Mutations in a nanobody directed at a Hyphomicrobiales invasion protein

The target is an invasion protein from Hyphomicrobiales, or possibly one domain of it.

Target sequence: MKHLTSPTVLLALICAGSAFAQAQRSPAAAQGQQRPAAAAPAPGGVSQPDNTTATYGDWTHRCQQGVGTRICEVVQTLQVQGQQGPVALVAVGRPVKTEPYKLVVQVAPNVTLGPNAGVRVALGEKDEGTLAAFSRCIPGGCFAEVSMSEDLLKRWRGYSDGGQLRFQDAANRPVTLPFSFRGFQAAAEALAREP

The site combines strands and loops, with charged and nonpolar side chains close together. The binder is a 124-residue nanobody (VHH), and numbering is sequential along each chain.

Starting sequence: QVQLVESGGSLVQPGGSLRLSCAASGRITDNYVMGWFRQAPGKEREFVAAIFWGSGSTNYADSAKGRFTLSRDNTKNTVYLQMNSLKPDDTAVYYCAAFDYFSGLDPSPRKIYWGQGTQVTVSS

The predicted pose of the binder on its target:
Amino acid sequence: MKHLTSPTVLLALICAGSAFAQAQRSPAAAQGQQRPAAAAPAPGGVSQPDNTTATYGDWTHRCQQGVGTRICEVVQTLQVQGQQGPVALVAVGRPVKTEPYKLVVQVAPNVTLGPNAGVRVALGEKDEGTLAAFSRCIPGGCFAEVSMSEDLLKRWRGYSDGGQLRFQDAANRPVTLPFSFRGFQAAAEALAREP
Amino acid sequence: QVQLVESGGSLVQPGGSLRLSCAASGRITDNYVMGWFRQAPGKEREFVAAIFWGSGSTNYADSAKGRFTLSRDNTKNTVYLQMNSLKPDDTAVYYCAAFDYFSGLDPSPRKIYWGQGTQVTVSS
């Protein structure tokens, strides 16, 4: 009881104030006015670029900053009456202009898996379609992929009717989901202009 | 989940060479882009080089073209940055990064995975 010292309280306040006030020397060292030319993503030094979207009919062109490049795709989400939220996705993209296009489909996780399992992506009822093979499943669904040839892309860009996604559910029952080509040509032209 | 571990950073003399490695733990699919960034003292992190996992195609920053070569080993889930003709301006912490190209139904921005960094110092 006789050893209470008031100076201890004052020292704690001084230490708290001085340690924080002078740590800002980092801001002066971070003044690189010539750094606008560098577009590097980094925690603490570079903000993430904004996502961008543009709608073309039933297709959306969307982009975000990836690793060293802007990453773009054109997508359509599919809805089924009576369900909340999208149940499937069709996407076309390439990471840069020099890469081939890929066609990606995401469907619900309750599908048949195995050799040659996937989603057939067809241009109308009489088309056999292109097989996109299942590559992975996550809780949000299974992904099917295939390289998109120039001939297939050309057919899609010239097509004006409805498409079909065809696959088998986990009980081996056939499922058909319609999708739209409305706006695909304009969306694909926007995608093609990305570097 | 992807974790990245860099190695190979060292002190070298101007004009020297160095090879950086980045090993990925977890599944790297054909849709991944992997690459290198660097951050010099007092500067913002900048892009150096990237490789598209599926095709093996590479992209380089202007500062790296002709001097740096990016390659991959699919069997080890590893990318390599061969750095030749090193200059003092190449002194930085070098960070590995990885990114899945396709977003899927989740519209949220995809995460960029970062390594811890490896120090490269070029001085006499």
């Amino acid at each position: 009881m006789k050893h209470l010292t008031s100076p201890t309280v004052l020292l704690a306040l001084i230490c708290a104030g001085s340690a924080f006030a002078q740590a800002q020397r980092s801001p002066a060292a971070a003044q690189g006015q010539q750094r606008p030319a560098a577009a590097a993503p980094a925690p603490g030094g570079v903000s993430q670029p904004d996502n961008t979207t543009a709608t073309y009919g039933d297709w959306t062109h969307r982009c975000q900053q990836g690793v060293g490049t802007r990453i773009c795709e054109v997508v359509q989400t599919l809805q089924v009456q009576g369900q909340q939220g999208p149940v499937a996705l069709v996407a076309v993209g390439r990471p840069v202009k020099t890469e081939p296009y890929k066609l990606v489909v995401q469907v619900a996780p309750n599908v048949t898996l195995g050799p040659n399992a996937g989603v057939r992506v067809a241009l109308g009822e009489k088309d056999e379609g292109t097989l996109a093979a299942f590559s992975r499943c996550i809780p949000g669904g299974c992904f099917a992929e295939v390289s998109m040839s120039e001939d297939l892309l050309k057919r899609w860009r010239g097509y004006s009717d409805g498409g079909q996604l065809r696959f088998q559910d986990a009980a081996n029952r056939p499922v058909t989901l319609p999708f739209s080509f409305r706006g695909f040509q304009a969306a694909a032209e926007a995608l093609a202009r990305e570097p | 989940q992807v974790q990245l571990v860099e190695s190979g950073g060292s002190l070298v003399q101007p004009g020297g060479s160095l090879r950086l490695s980045c090993a990925a733990s977890g599944r790297i699919t054909d849709n991944y882009v992997m690459g290198w960034f660097r951050q010099a003292p007092g500067k913002e992190r900048e892009f150096v080089a990237a490789i598209f996992w599926g095709s093996g195609s590479t992209n380089y920053a202007d500062s790296a073209k002709g001097r740096f070569t990016l390659s991959r080993d699919n069997t080890k889930n590893t990318v390599y940055l061969q750095m030749n003709s090193l200059k003092p301006d190449d002194t930085a912490v070098y960070y590995c990064a990885a990114f899945d190209y396709f977003s899927g139904l989740d519209p949220s921005p995809r995460k960029i995975y970062w390594g811890q960094g490896t120090q490269v110092t070029v001085s006499s």

All structures and binding outcomes here are computed predictions, with no experimental measurement behind them. Each round mutates the incumbent, the best design so far, and is compared with it.

Round 1 introduces A97M at the base of CDR3, and the predicted change in binding is essentially none. Alanine packs against target V67, whereas methionine only grazes it. The pose shifts, and binder S57 trades its hydrogen bond to target E99 for packing on target V96. The longer side chain offers no evident advantage, and the incumbent stays.

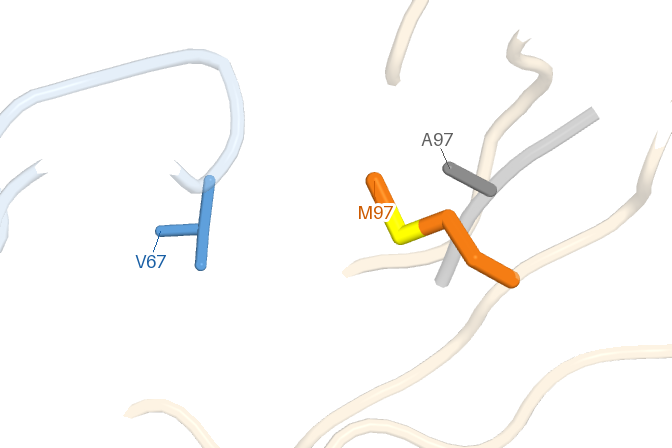
A97M beside target V67, with the old side chain gray, the new one orange and target residues blue, as in all close-ups. These views use one predicted model apiece and draw its polar contacts as dashes; the description keeps to bonds found in a majority of the models.

Round 2 pairs G35S in CDR1 with Y101R in CDR3, which likely makes the nanobody a far looser binder. G35 has only a glancing contact with target V67, while Y101 packs on target I71, G93, R94 and P95 and hydrogen-bonds to the backbone of C72 and R94. The variant cannot be placed reliably, and this round does not separate the two effects.

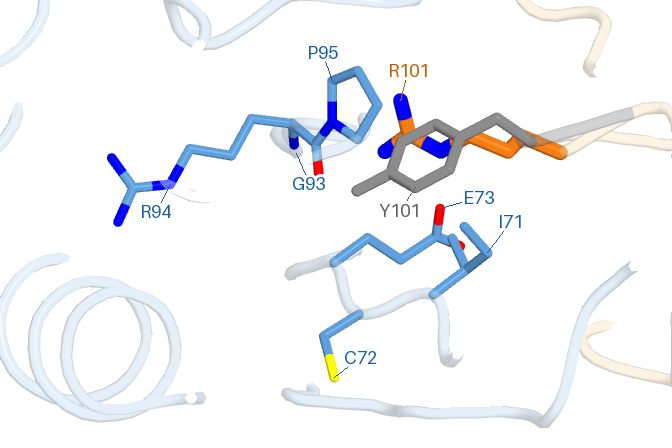
Y101R with target I71, C72, E73, G93, R94 and P95.

In round 3, R110T in CDR3 costs predicted affinity. Threonine preserves the arginine's hydrogen bonding to target Q64 but not its packing there, and binder F102 loses contact with target G93 and K102. The long arginine side chain appears to contribute more than hydrogen bonds.

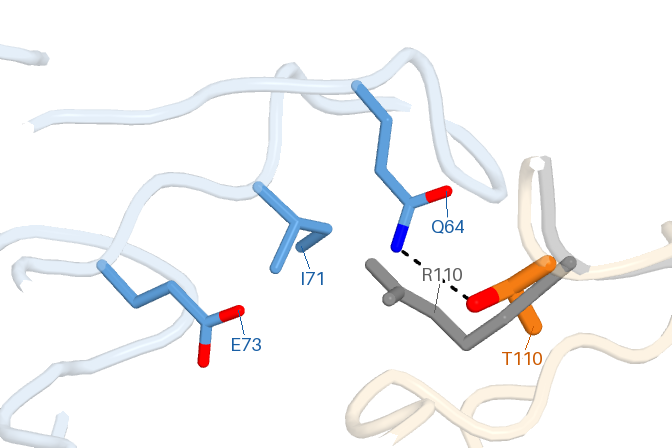
R110T with target Q64, I71 and E73.

For F52M in CDR2 with G104P in CDR3, in round 4, the predicted change in binding is a decrease. F52 packs on target P95, V96 and E99, and the G104 backbone hydrogen-bonds to target R62. No dependable pose emerges. Losing a flat ring or constraining the loop with proline could each be responsible.

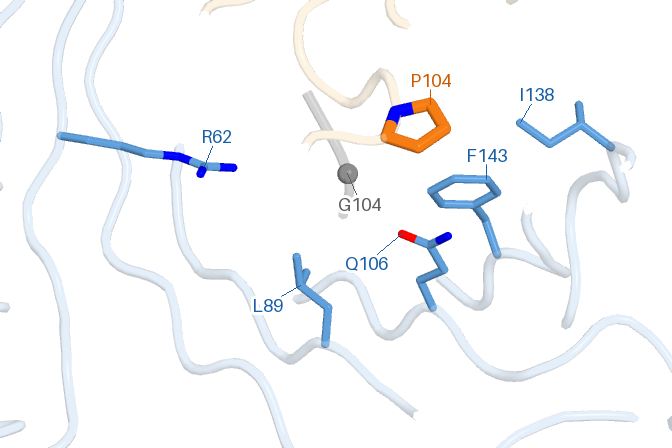
G104P with target R62, L89, Q106, I138 and F143.

Round 5 combines R27K in CDR1 with D100L in CDR3, and the result is likely a much looser binder. R27 hydrogen-bonds to the backbone of target S135, and D100 forms a salt bridge with target R136. Leucine cannot pair with that charge and lysine has less reach than arginine, but the pose is too uncertain to show which matters.

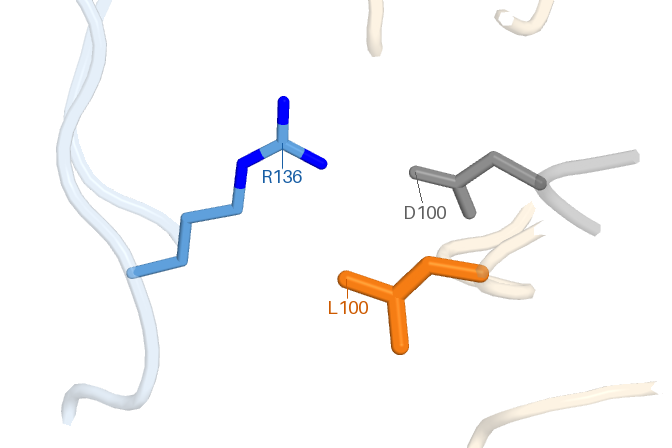
D100L beside target R136.

As a result of F99W and S103L, both in CDR3, predicted affinity falls in round 6. F99 lies against target Q64, G66, V67 and I71, while S103 hydrogen-bonds to target R62 and E73. The variant has no trustworthy pose. Crowding by tryptophan, or a nonpolar leucine beside charged groups, may explain the loss.

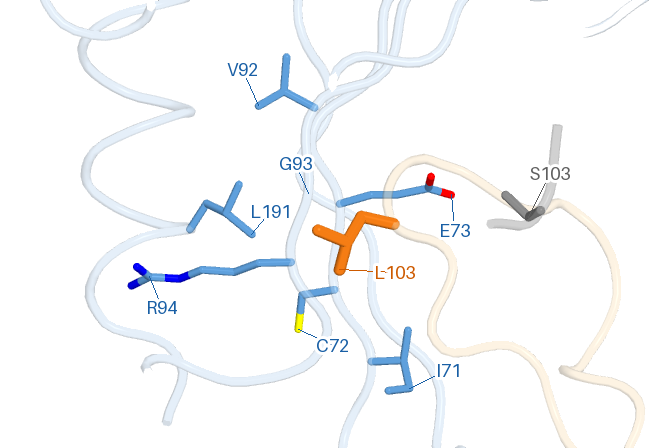
S103L, laid onto the earlier design's pose, with target I71, C72, E73, V92, G93, R94 and L191.

Round 7 tests R110Y, for which computed binding decreases. The arginine packs on and hydrogen-bonds to target Q64, and with tyrosine the complex is not confidently modelled. Given the threonine result, neither a short polar group nor a rigid ring seems to replace a long, flexible cation.

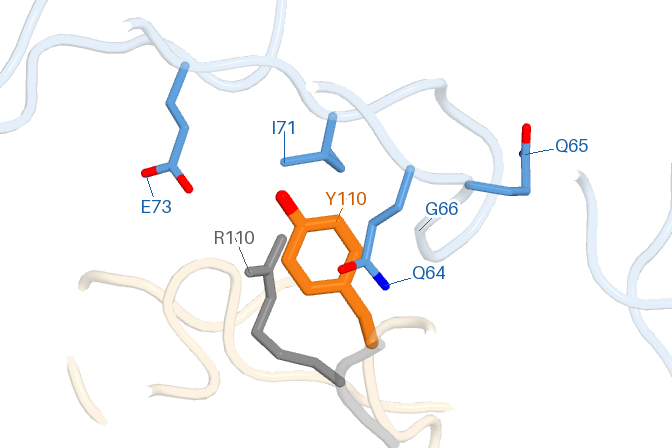
R110Y, laid onto the earlier design's pose, with target Q64, Q65, G66, I71 and E73.

In round 8, Y101L likely loosens binding relative to the incumbent. Tyrosine packs on target I71 and G93 to P95 while hydrogen-bonding to the target backbone, and the leucine variant yields no reliable pose. Leucine has neither ring nor hydroxyl, which suggests that hydrophobicity alone is insufficient here.

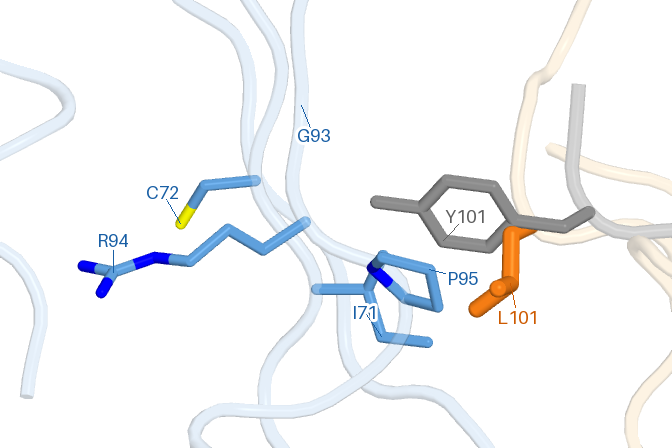
Y101L with target I71, C72, G93, R94 and P95.

With S55Y in CDR2, in round 9, predicted affinity is lost. Serine hydrogen-bonds to target E99. Tyrosine also carries a hydroxyl, but much farther from the backbone, so it may be unable to make the same bond. Its placement is too uncertain to confirm this.

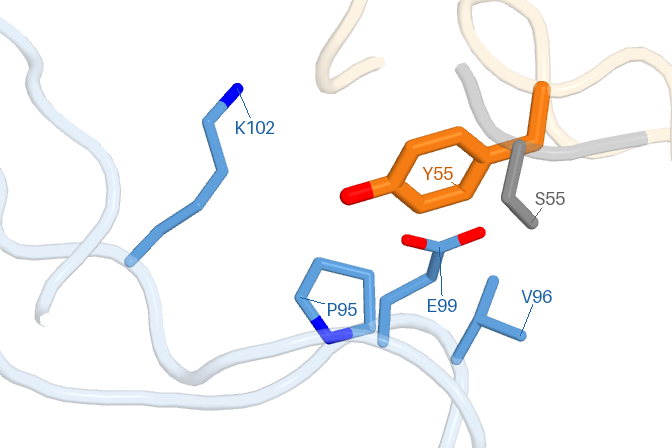
S55Y with target P95, V96, E99 and K102.

Round 10 makes Y101R alone, and the predicted change is a decrease in binding. The complex again lacks a credible pose. Like leucine, arginine probably cannot reproduce the tyrosine's ring packing and hydrogen bonds to the target backbone. The loss is smaller than in round 2, so G35S may have added to it there. The starting design remains the incumbent.

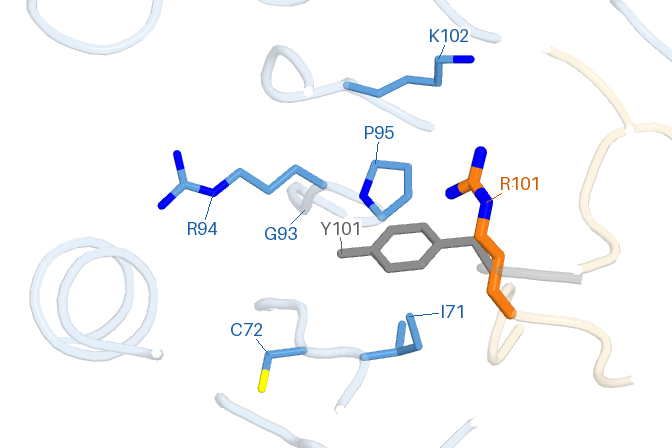
Y101R with target I71, C72, G93, R94, P95 and K102.

In round 11, F102R in CDR3 likely makes the nanobody a tighter binder. Phenylalanine packs on target E73, A91, G93, K102 and V104. In a shifted pose, arginine instead packs on target F143 and forms a salt bridge with target E145. That pairing seems to outweigh the nearby like charge of target R136, the loss of binder N31's hydrogen bonds to target K102 and E145, and the loss of binder D100's salt bridge. This variant becomes the incumbent.

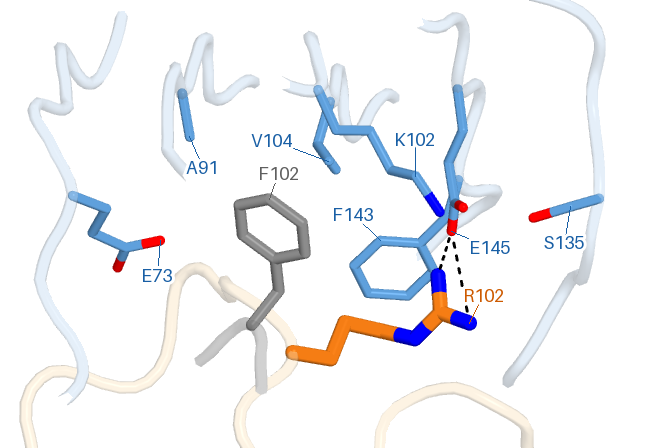
F102R with target E73, A91, K102, V104, S135, F143 and E145.

As a result of S103R, in round 12, predicted affinity rises sharply. Serine's hydrogen bond to target E73 gives way to arginine packing on target R62 and Q64. Binder Y101 gains a backbone hydrogen bond to target Q64, and binder R102 now packs on target V104. Better packing along the loop may offset the like charge of target R62, though the contacts do not fully explain so large a gain. S103R is carried forward.

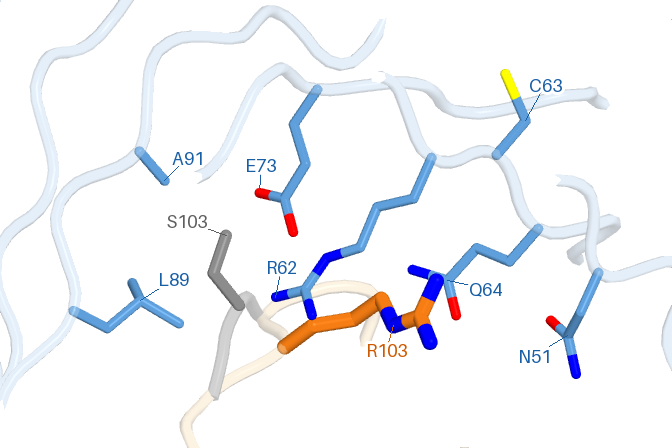
S103R with target N51, R62, C63, Q64, E73, L89 and A91.

For G35P with A97R, in round 13, the predicted change is a large decrease in binding. Both original residues are small and face target V67, which A97 packs against and G35 just brushes. No convincing pose is found. Proline may distort the nanobody's strand, or arginine may bury a charge against the valine.

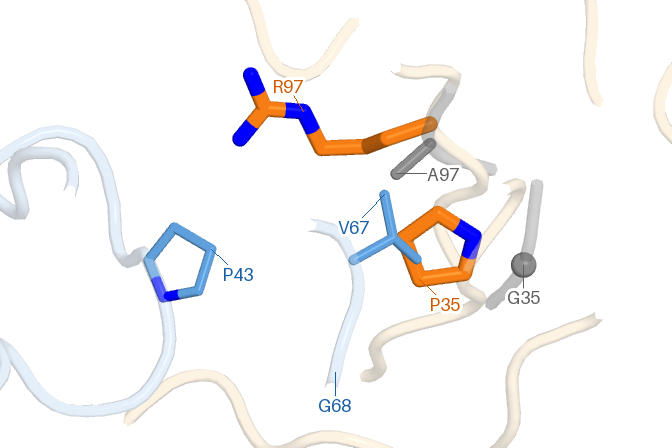
A97R and G35P, laid onto the earlier design's pose, with target P43, V67 and G68.

Round 14 brings F52Y and F99V together, likely giving a tighter binder than the incumbent. F52 packs on target T69, P95 and V96, whereas Y52 packs on target P95 and E99 and hydrogen-bonds to target K102. Binder position 99 moves from target Q64 and G66 to V67 and I71, nonpolar partners that suit valine. As the pose shifts, binder S57 gains a hydrogen bond to target T98, while binder Y101 and R103 lose their contacts with target Q64. Neither mutation can be credited alone, and both enter the incumbent.

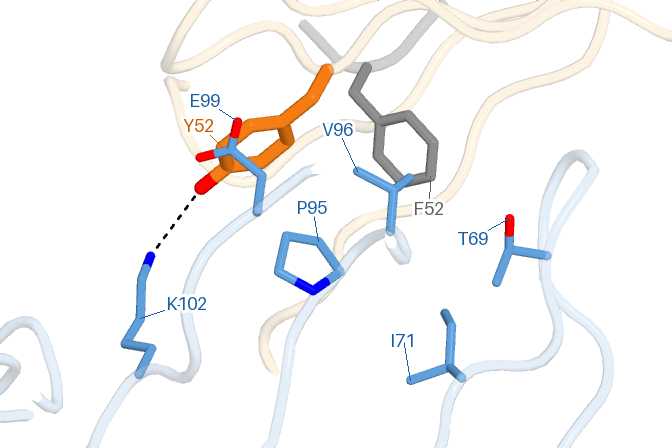
F52Y with target T69, I71, P95, V96, E99 and K102.

In round 15, L105V in CDR3 lowers predicted affinity. Leucine packs on target T77, P86, A88, L89 and Q106, with a backbone hydrogen bond to Q106. In the shifted pose, valine meets target I138 and G140 instead. Binder R103 gains a salt bridge with target E73, but binder R102 loses target F143 and E145. Leucine's extra length probably holds the loop in place.

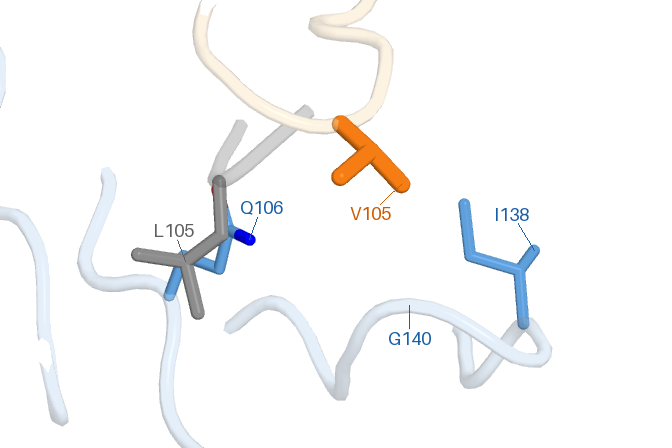
L105V, with the old binder laid onto the new pose, beside target Q106, I138 and G140.

For S55R, in round 16, computed binding shows a large decrease. Arginine replaces serine's hydrogen bond to target E99 with packing and a salt bridge. However, the pose shifts, and binder S57, R102 and R103 lose contacts with target T98, R136 and R62, respectively. Together with S55Y, this suggests that the position accommodates bulk poorly, even with a complementary charge.

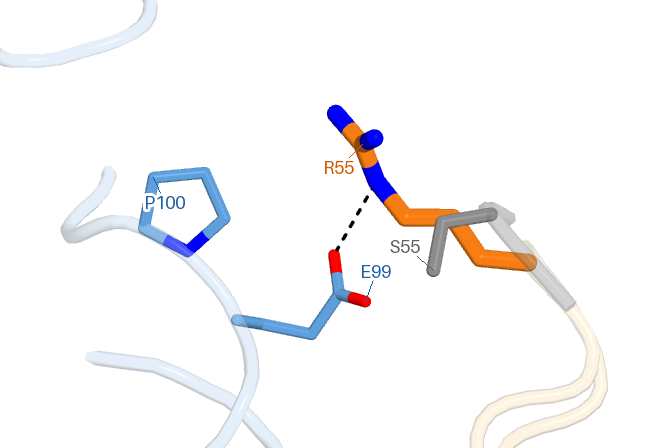
S55R with target E99 and P100.

Round 17 introduces R110N, which likely makes a looser binder. In this incumbent, R110 hydrogen-bonds to target Q64, packs on Q64 and I71, and forms a salt bridge with target E73. Asparagine retains only the backbone hydrogen bond, and binder V99 loses target V67 and I71 as the pose shifts. As with threonine and tyrosine, the missing reach and charge are a plausible cause.

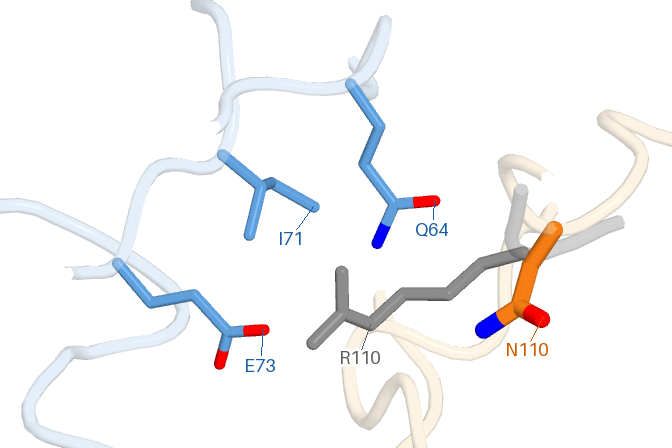
R110N with target Q64, I71 and E73.

The best design overall is that of round 14, carrying F52Y, F99V, F102R and S103R. It is predicted to bind far better than the starting design, and its interface is modelled with confidence.

Final sequence: QVQLVESGGSLVQPGGSLRLSCAASGRITDNYVMGWFRQAPGKEREFVAAIYWGSGSTNYADSAKGRFTLSRDNTKNTVYLQMNSLKPDDTAVYYCAAVDYRRGLDPSPRKIYWGQGTQVTVSS

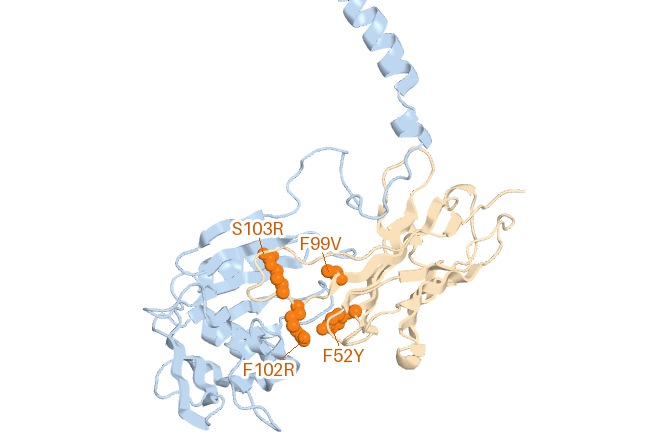
The whole final complex, with the target pale blue, the binder pale orange and the side chains that differ from the start as orange spheres.

The predictions favor an interface carried mainly by CDR3. They favor arginine at binder position 102, toward target F143 and E145, at 103, against target R62, and at 110, reaching target Q64 and E73. Binder Y101 supplies a ring and hydrogen bonding at target R94 and P95, and binder L105 spans the patch around target A88 and L89. Binder Y52 and V99 are favored as a pair, facing target K102 and the nonpolar V67 and I71, respectively. Binder position 55 does best with a small hydrogen-bonding side chain beside target E99.

The predictions disfavor bulk at binder position 55, a shorter side chain at 105, and every replacement tried at 101 and 110. Keeping binder G35, A97, D100 and G104 is also reasonable, although their replacements lose only in combinations. A new salt bridge is not enough by itself, since its modelled value appears to depend on how the rest of the interface settles around it.